The nanobody covered a composite surface on the acyl-coenzyme A thioesterase THEM4 from Megasphaera: an extended stretch at the N-terminus, the end of a helix, and a later strand with its adjoining loop.

Target sequence (possibly one domain of the protein): MDLKQTDAANRDTWCFACGTDNPIGLKLKMTITGQSCVAYFTPRREHQSYADRMHGGLISTLLDEVMGDYIFKTTGIPAYTAKIDVRFRKAARIGETLKVEGRIVQHRGRLYITEGSVTKEDGTVVAEATARMMTAK

Starting nanobody: QVQLVESGGGLVQAGGSLRLSCGASGTISSLNTIGWYRQASGKQRELVASILGNGVTDYADSVKGRFTISRDNAKNTVYLQMNSLKPEDTAVYYCKANQYASGRHYNYWGQGTQVTVSS

Folding the sequences together gives this model.
Amino acid sequence: MDLKQTDAANRDTWCFACGTDNPIGLKLKMTITGQSCVAYFTPRREHQSYADRMHGGLISTLLDEVMGDYIFKTTGIPAYTAKIDVRFRKAARIGETLKVEGRIVQHRGRLYITEGSVTKEDGTVVAEATARMMTAK
Amino acid sequence: QVQLVESGGGLVQAGGSLRLSCGASGTISSLNTIGWYRQASGKQRELVASILGNGVTDYADSVKGRFTISRDNAKNTVYLQMNSLKPEDTAVYYCKANQYASGRHYNYWGQGTQVTVSS
């Protein structure tokens, strides 16, 4: 029985959310902390919707990425979003550093139920999400 | 880098119980997912139970309610408690672990332990 390495090193370097080579990408850097996947993101002018306000679609992208990356790092298998529900609570302002966190809360076969949150440094909840994620296998 | 060794298999009567152990040469707290798979003669290997680093578990429908996966980080061991065994549970049982480290995924498999359930 072989011990095999899976080549996970930066195969998706053009990912809009985390790819290092994507010139318009968010370049999100994610860390597993045992219980969750965490990243920090400070929106710039390029990320605004209305003046001084981060685009809600990009907030959703942050959530989708951390929840999917947790599954990938945990299982070695890419996960695809089947459904994401995002609840926006407060605006995120340009220049405010956000904590983005995702975790698996339930797993059945290829199905992973995940939760995520975006919070400000002072603890204010910007957004919350749940998702249904499916692995290819 | 990590070696997995299964133990606890054997012959048991239907309705009986066995506990499988998977010992690891490395620290199991560094493993992201640990699971038990089984392969009956002439069949594909199938997932039986898994446990994630955060404690979330999953079970195949055929064993749900009868089998329990658990991990003991202090003993560096993952267990599969198998109750109410049926002849259909006869298979070689394998421990598998995934580790994400330094941007890479590593998969480790044990050598397997035979479980035989007689009617």

All structures and outcomes here were computed, and none was confirmed by experiment. Numbering runs sequentially along each chain and follows no antibody scheme. Mutations were always in the binder, and the residues they touched were the target's. Each candidate was built on and compared with the parent, the best design up to that point.

The first candidate changed asparagine 54 to tryptophan and aspartate 58 to threonine in CDR2. The asparagine had touched target Gln35 and hydrogen-bonded to the Ile104 backbone; the aspartate had lain against His107 and Arg108 and bonded to the Gly109 backbone. The pair seemed to hurt predicted binding badly. No reliable pose emerged, perhaps because both backbone anchors were disturbed.

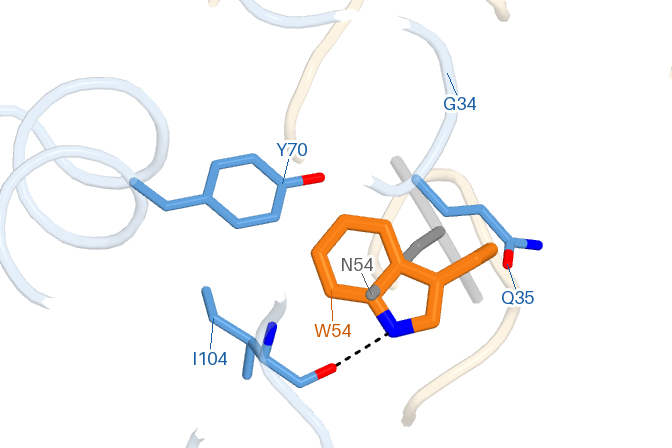
Asparagine 54 to tryptophan near target Gln35 and Ile104, with the old side chain gray, the new one orange and target residues blue. Throughout, dashed lines are the polar contacts of just the one model drawn; a bond that most other predictions lack is treated as absent in the text.

Next came aspartate 58 to lysine, with histidine 105 and tyrosine 106 each to tryptophan in CDR3. The histidine had paired backbones with target Thr6 and rested on Phe72, Lys73 and Gly76, while the tyrosine touched Gln5. The prediction marked the set as strongly affinity-reducing. The binder could not be placed with confidence; a lysine facing target Arg108, or the added bulk, may have been responsible.

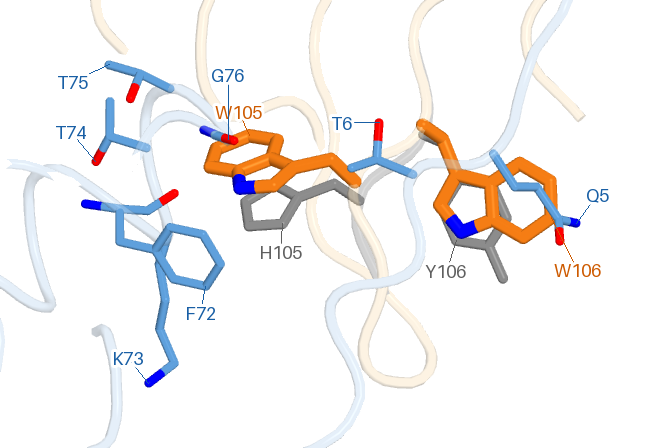
Histidine 105 and tyrosine 106 to tryptophan, overlaid on the parent's pose near target Gln5, Thr6 and Phe72.

Another candidate took asparagine 54 to serine and valine 56, which had rested on target Gln106, to histidine. It was expected to bind far less tightly. Again the pose was uncertain, and the shorter serine may have failed to reach the target's Ile104 backbone.

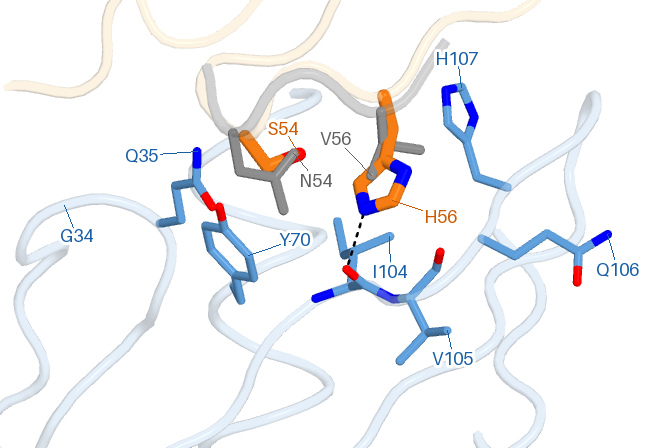
Valine 56 to histidine and asparagine 54 to serine beside target Ile104 through His107.

Asparagine 32 to tyrosine in CDR1 was combined with glycine 53 to alanine and arginine 104 to glutamine. The asparagine had touched target Thr74, the glycine had grazed Gly34, and the arginine had brushed Gln5, Thr6 and Ala8. These mutations seemed to help predicted binding, giving a new parent. The tyrosine found no stable partner, the other two remained peripheral, and binder Leu52 left target Thr74, so the contacts did not explain the gain.

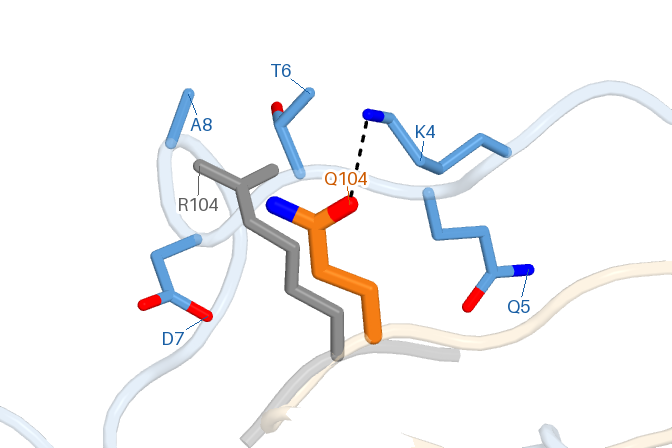
Arginine 104 to glutamine alongside target Lys4 through Ala8.

Leucine 31 to glycine and tyrosine 106 to histidine replaced residues that lay on target Ile32 and Lys4, respectively. The computed effect was a large loss of affinity. The glycine only skimmed the surface and the histidine had no lasting contact, suggesting that useful packing had gone.

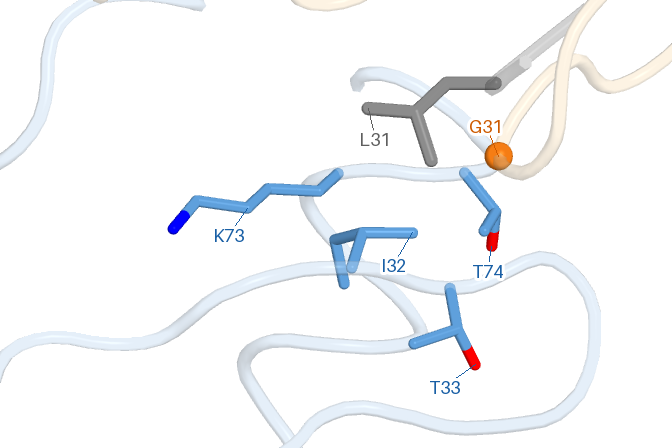
Leucine 31 to glycine near target Ile32, Thr33, Lys73 and Thr74.

The next candidate carried alanine 53 to serine, valine 56 to isoleucine and asparagine 107 to tyrosine. The alanine had grazed target Gly34, the valine had covered Ile104 through His107, and the asparagine had touched Asp2. Weaker binding was expected. The serine stayed marginal, the isoleucine lost target Ile104, and the tyrosine lay on Gln5; no single cause could be separated out.

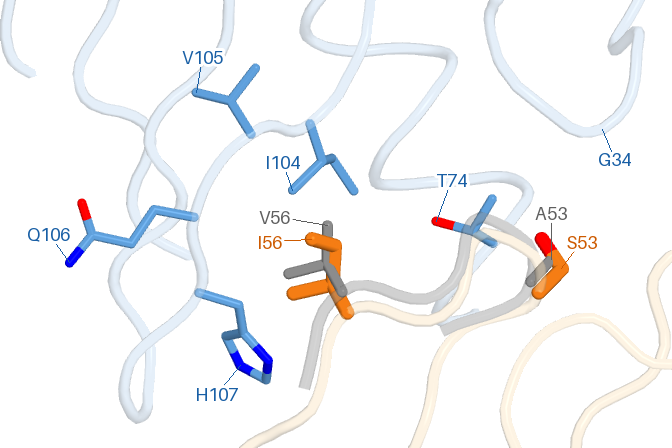
Valine 56 to isoleucine and alanine 53 to serine near target Gly34 and Ile104 through His107.

Leucine 52 to methionine and asparagine 107 to glutamate altered the residues on target Ile104 and Asp2. This seemed to hurt greatly in the prediction, which gave no dependable pose. A glutamate near the target's acidic Asp2 may have been repelled, or the methionine may have fitted poorly.

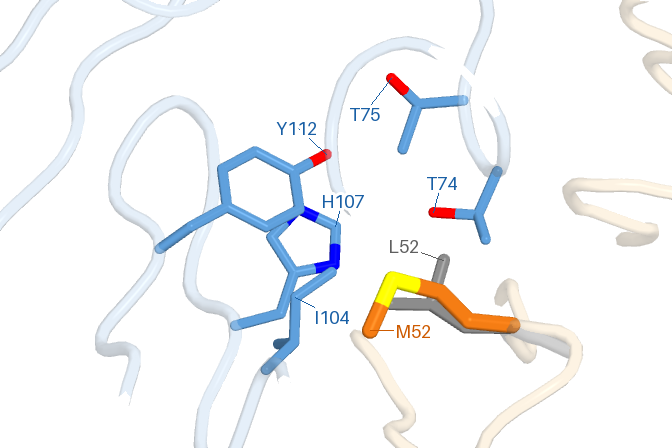
Leucine 52 to methionine, overlaid on the parent's pose near target Thr74, Ile104 and His107.

Tyrosine 106 to threonine was then paired with asparagine 107 to tyrosine, at the positions touching target Lys4 and Asp2. The pair was computed to be affinity-enhancing and was carried forward. The threonine kept Lys4 and hydrogen-bonded to Thr6, while the tyrosine lay on Gln5 and paired with its backbone. Threonine and tyrosine both suit β-strands, so CDR3 probably aligned better with the target's N-terminal strand. The same tyrosine had appeared in a losing candidate, so its company evidently mattered.

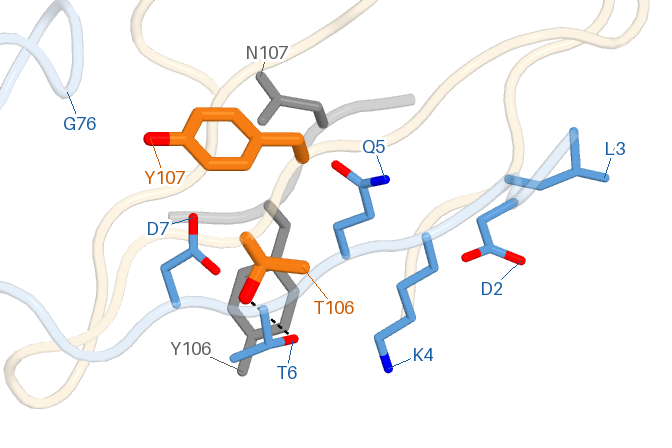
Asparagine 107 to tyrosine and tyrosine 106 to threonine along target Asp2 through Asp7.

Glycine 103 to serine and histidine 105 to phenylalanine followed. These positions had paired backbones with target Ala9 and Asp7, and the histidine had also touched Ala9, Phe72 and Gly76 and bonded to the Phe72 backbone. The binder was expected to bind more tightly, and it became the parent. Both pairings survived, and the phenylalanine traded the Phe72 bond for packing on Lys73. A nonpolar ring may have suited this niche, and serine may have steadied the loop.

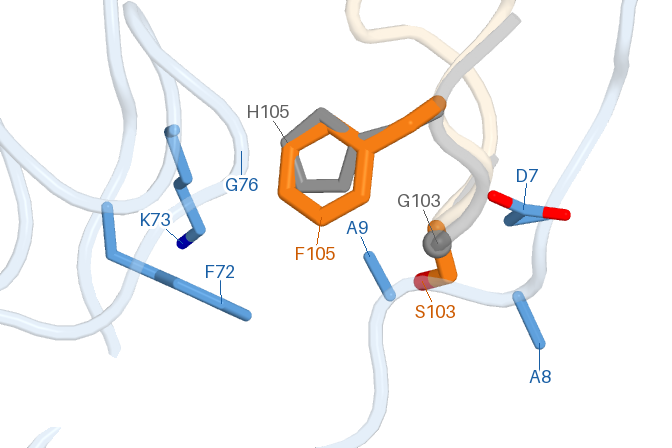
Histidine 105 to phenylalanine and glycine 103 to serine near target Asp7, Ala9, Phe72 and Lys73.

Leucine 52 to isoleucine came with two reversions, serine 103 to glycine and glutamine 104 to arginine. The old residues had engaged target Ile104, Ala9 and Thr6, respectively. The combination seemed to hurt modelled binding. The isoleucine kept its partner, but the arginine had no stable contact and the backbone pairings with target Ala9 and Asp7 disappeared, suggesting that CDR3 had frayed.

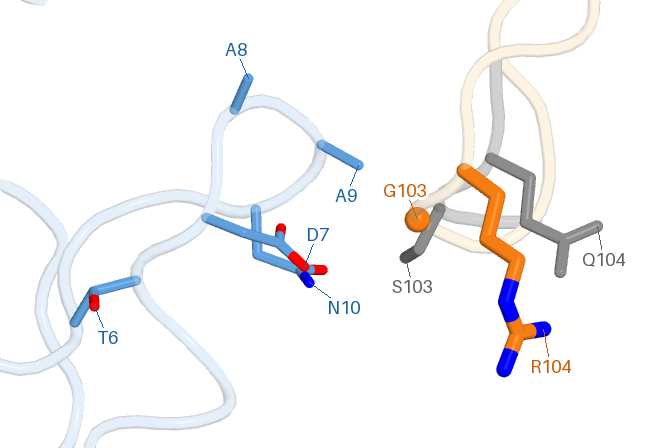
Glutamine 104 to arginine and serine 103 to glycine beside target Thr6 through Asn10.

Leucine 52 to proline, tyrosine 100 to phenylalanine and tyrosine 108 to arginine were tried together. The leucine had touched target Ile104, the first tyrosine Ala9, Ile32 and Lys73, and the second Lys4. The prediction classed them as strongly affinity-reducing. No trustworthy pose remained; proline could have distorted CDR2, and arginine would have brought positive charge toward target Lys4.

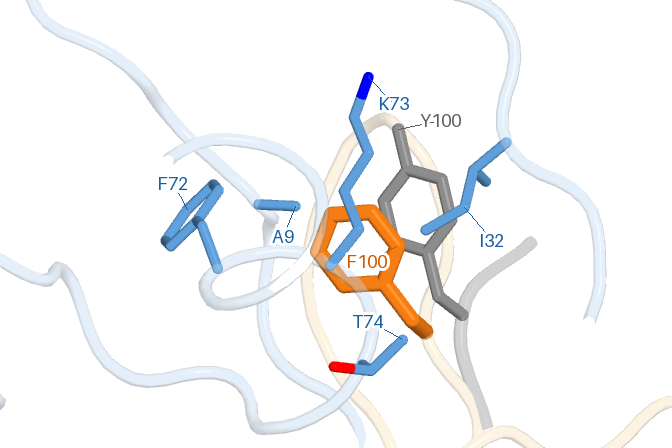
Tyrosine 100 to phenylalanine, overlaid on the parent's pose near target Ala9, Ile32 and Lys73.

Another candidate changed tyrosine 32 to isoleucine, glutamine 104 to arginine and phenylalanine 105 to leucine. The tyrosine by now covered target Ile32 through Gly34 and Thr74, the glutamine touched Thr6, and the phenylalanine sat between Ala9 and the helix. Much weaker binding was expected. The isoleucine held nothing steadily, the arginine moved to target Asp7, and the leucine kept only Gly76. Pairing with Asp7 and Ala9 was lost, possibly because leucine could not replace a flat ring.

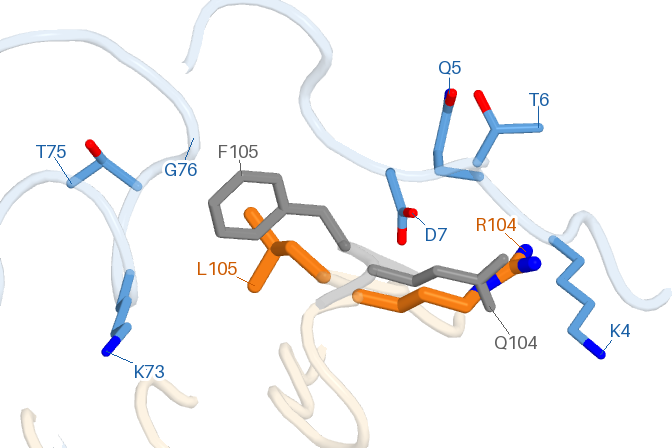
Phenylalanine 105 to leucine and glutamine 104 to arginine near target Thr6, Asp7 and Gly76.

Tyrosine 32 to asparagine, phenylalanine 105 to histidine and tyrosine 107 to asparagine restored starting residues where rings had lain on target Gly34, Phe72 and Gln5, among others. This seemed to hurt predicted binding severely. Binder Asn32 and His105 bonded to the target's helix backbone, and pairing with Asp7 and Gln5 persisted, but packing on Ile32 through Gly34 and on Gln5 vanished. The added hydrogen bonds apparently did not compensate.

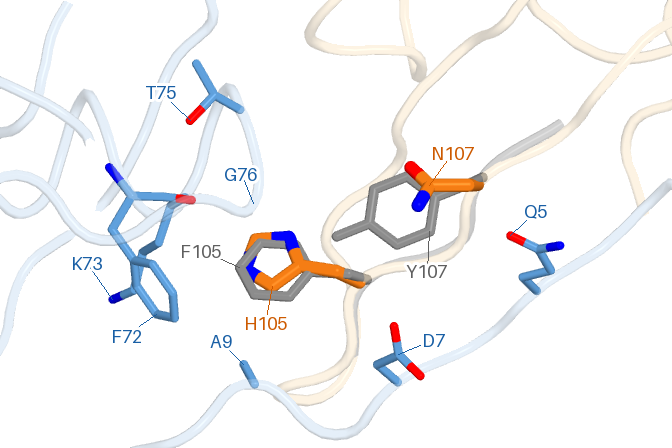
Phenylalanine 105 to histidine and tyrosine 107 to asparagine near target Gln5, Asp7 and Phe72.

Tyrosine 32 to asparagine was next joined by valine 56 to serine, the valine having covered target Ile104 through Gln106. The computed verdict was a steep drop in affinity. The new serine and binder Ser50 both hydrogen-bonded to target His107, but the asparagine touched only Thr74. Shrinking both side chains probably gave up too much packing.

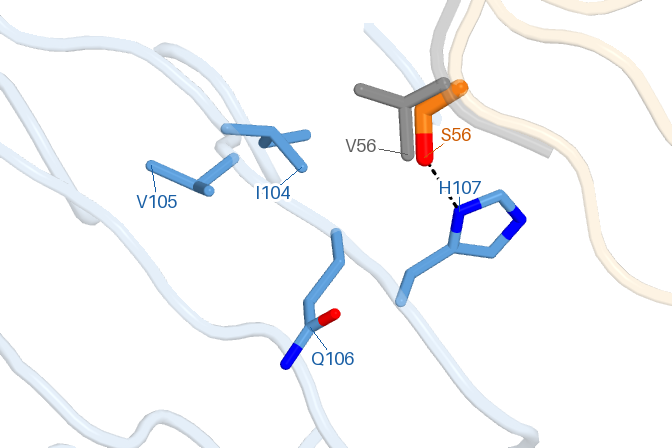
Valine 56 to serine beside target Ile104 through His107.

Tyrosine 32 to asparagine and valine 56 to serine were then tried with threonine 33 to leucine; the threonine had hydrogen-bonded to the backbone of target Thr74. This binder was expected to bind more tightly and became the parent. The leucine packed on target Thr75, the asparagine bonded to Tyr70 and Thr74, and the serine lay on Gln106 and bonded to both the backbone and side chain of His107. Only the leucine distinguished this candidate from the previous one, so it earned the credit in this setting, probably by seating CDR1 on the helix so that the polar residues met their partners.

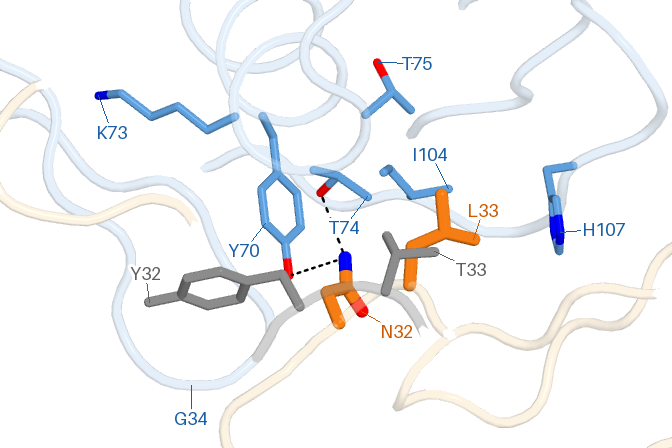
Tyrosine 32 to asparagine and threonine 33 to leucine near target Tyr70, Thr74 and Thr75.

Leucine 52 to valine and tyrosine 107 to glycine trimmed the residues on target Ile104 and His107 and on Gln5. They seemed to do great harm to modelled binding. The pose shifted: the valine kept its partners and added Thr74, the glycine paired with target Leu3 instead, and binder Leu33 left Thr75. The flexible glycine may have let the strand slip.

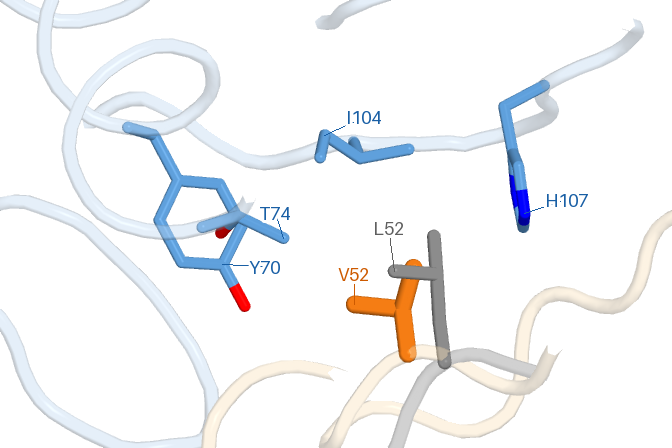
Leucine 52 to valine near target Tyr70, Thr74, Ile104 and His107.

Serine 50 to alanine, threonine 106 to valine and tyrosine 107 to aspartate altered a hydrogen bond partner of target His107 and the residues on Lys4 and Gln5. The set was predicted to be strongly affinity-reducing, with no credible pose. Losing the hydroxyls, or placing a poor strand former such as aspartate in CDR3, could have accounted for this.

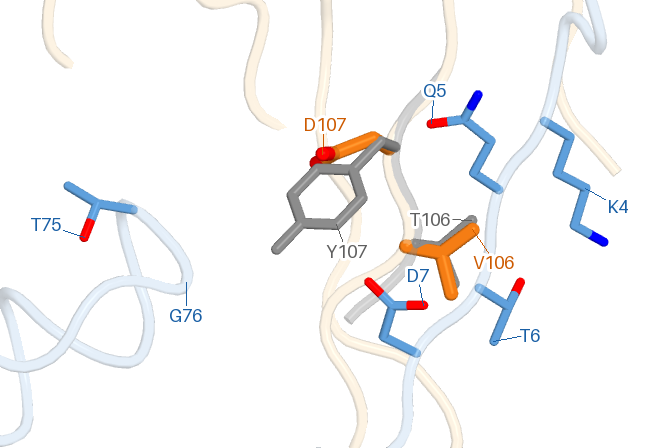
Tyrosine 107 to aspartate and threonine 106 to valine, overlaid on the parent's pose along target Lys4 through Asp7.

The best design overall was the candidate that introduced binder Leu33. It also differed from the start by Ala53, Ser56, Ser103, Gln104, Phe105, Thr106 and Tyr107, and it was predicted to bind far better, with a confidently modelled interface.

Final nanobody: QVQLVESGGGLVQAGGSLRLSCGASGTISSLNLIGWYRQASGKQRELVASILANGSTDYADSVKGRFTISRDNAKNTVYLQMNSLKPEDTAVYYCKANQYASSQFTYYWGQGTQVTVSS

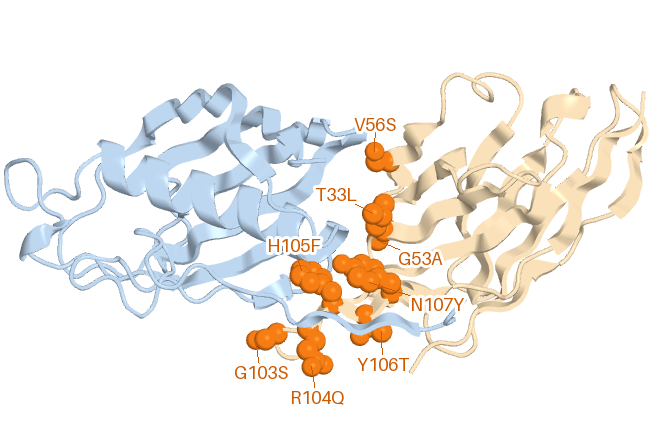
The whole final complex, with the target pale blue, the binder pale orange and side chains that differ from the start as orange spheres.

The predictions favored a binder that ran as a strand alongside target Leu3 through Ala9, with Ser103, Gln104, Thr106 and Tyr107 in CDR3 and an aromatic Phe105 against the target's helix end. On that helix they favored a hydrophobic binder Leu33 on target Thr75, with Asn32 bonding to Tyr70 and Thr74. Along target Ile104 through Gly109, they favored binder Leu52 for packing and the small polar Ser50, Asn54, Ser56 and Asp58 for hydrogen bonds. Although these mutations were only tested in combination, the predictions argued against replacing binder Leu52, Asn54 or Asp58, restoring arginine at 104, putting glycine or an acid at 107, and shrinking 32 and 56 together without the leucine at 33.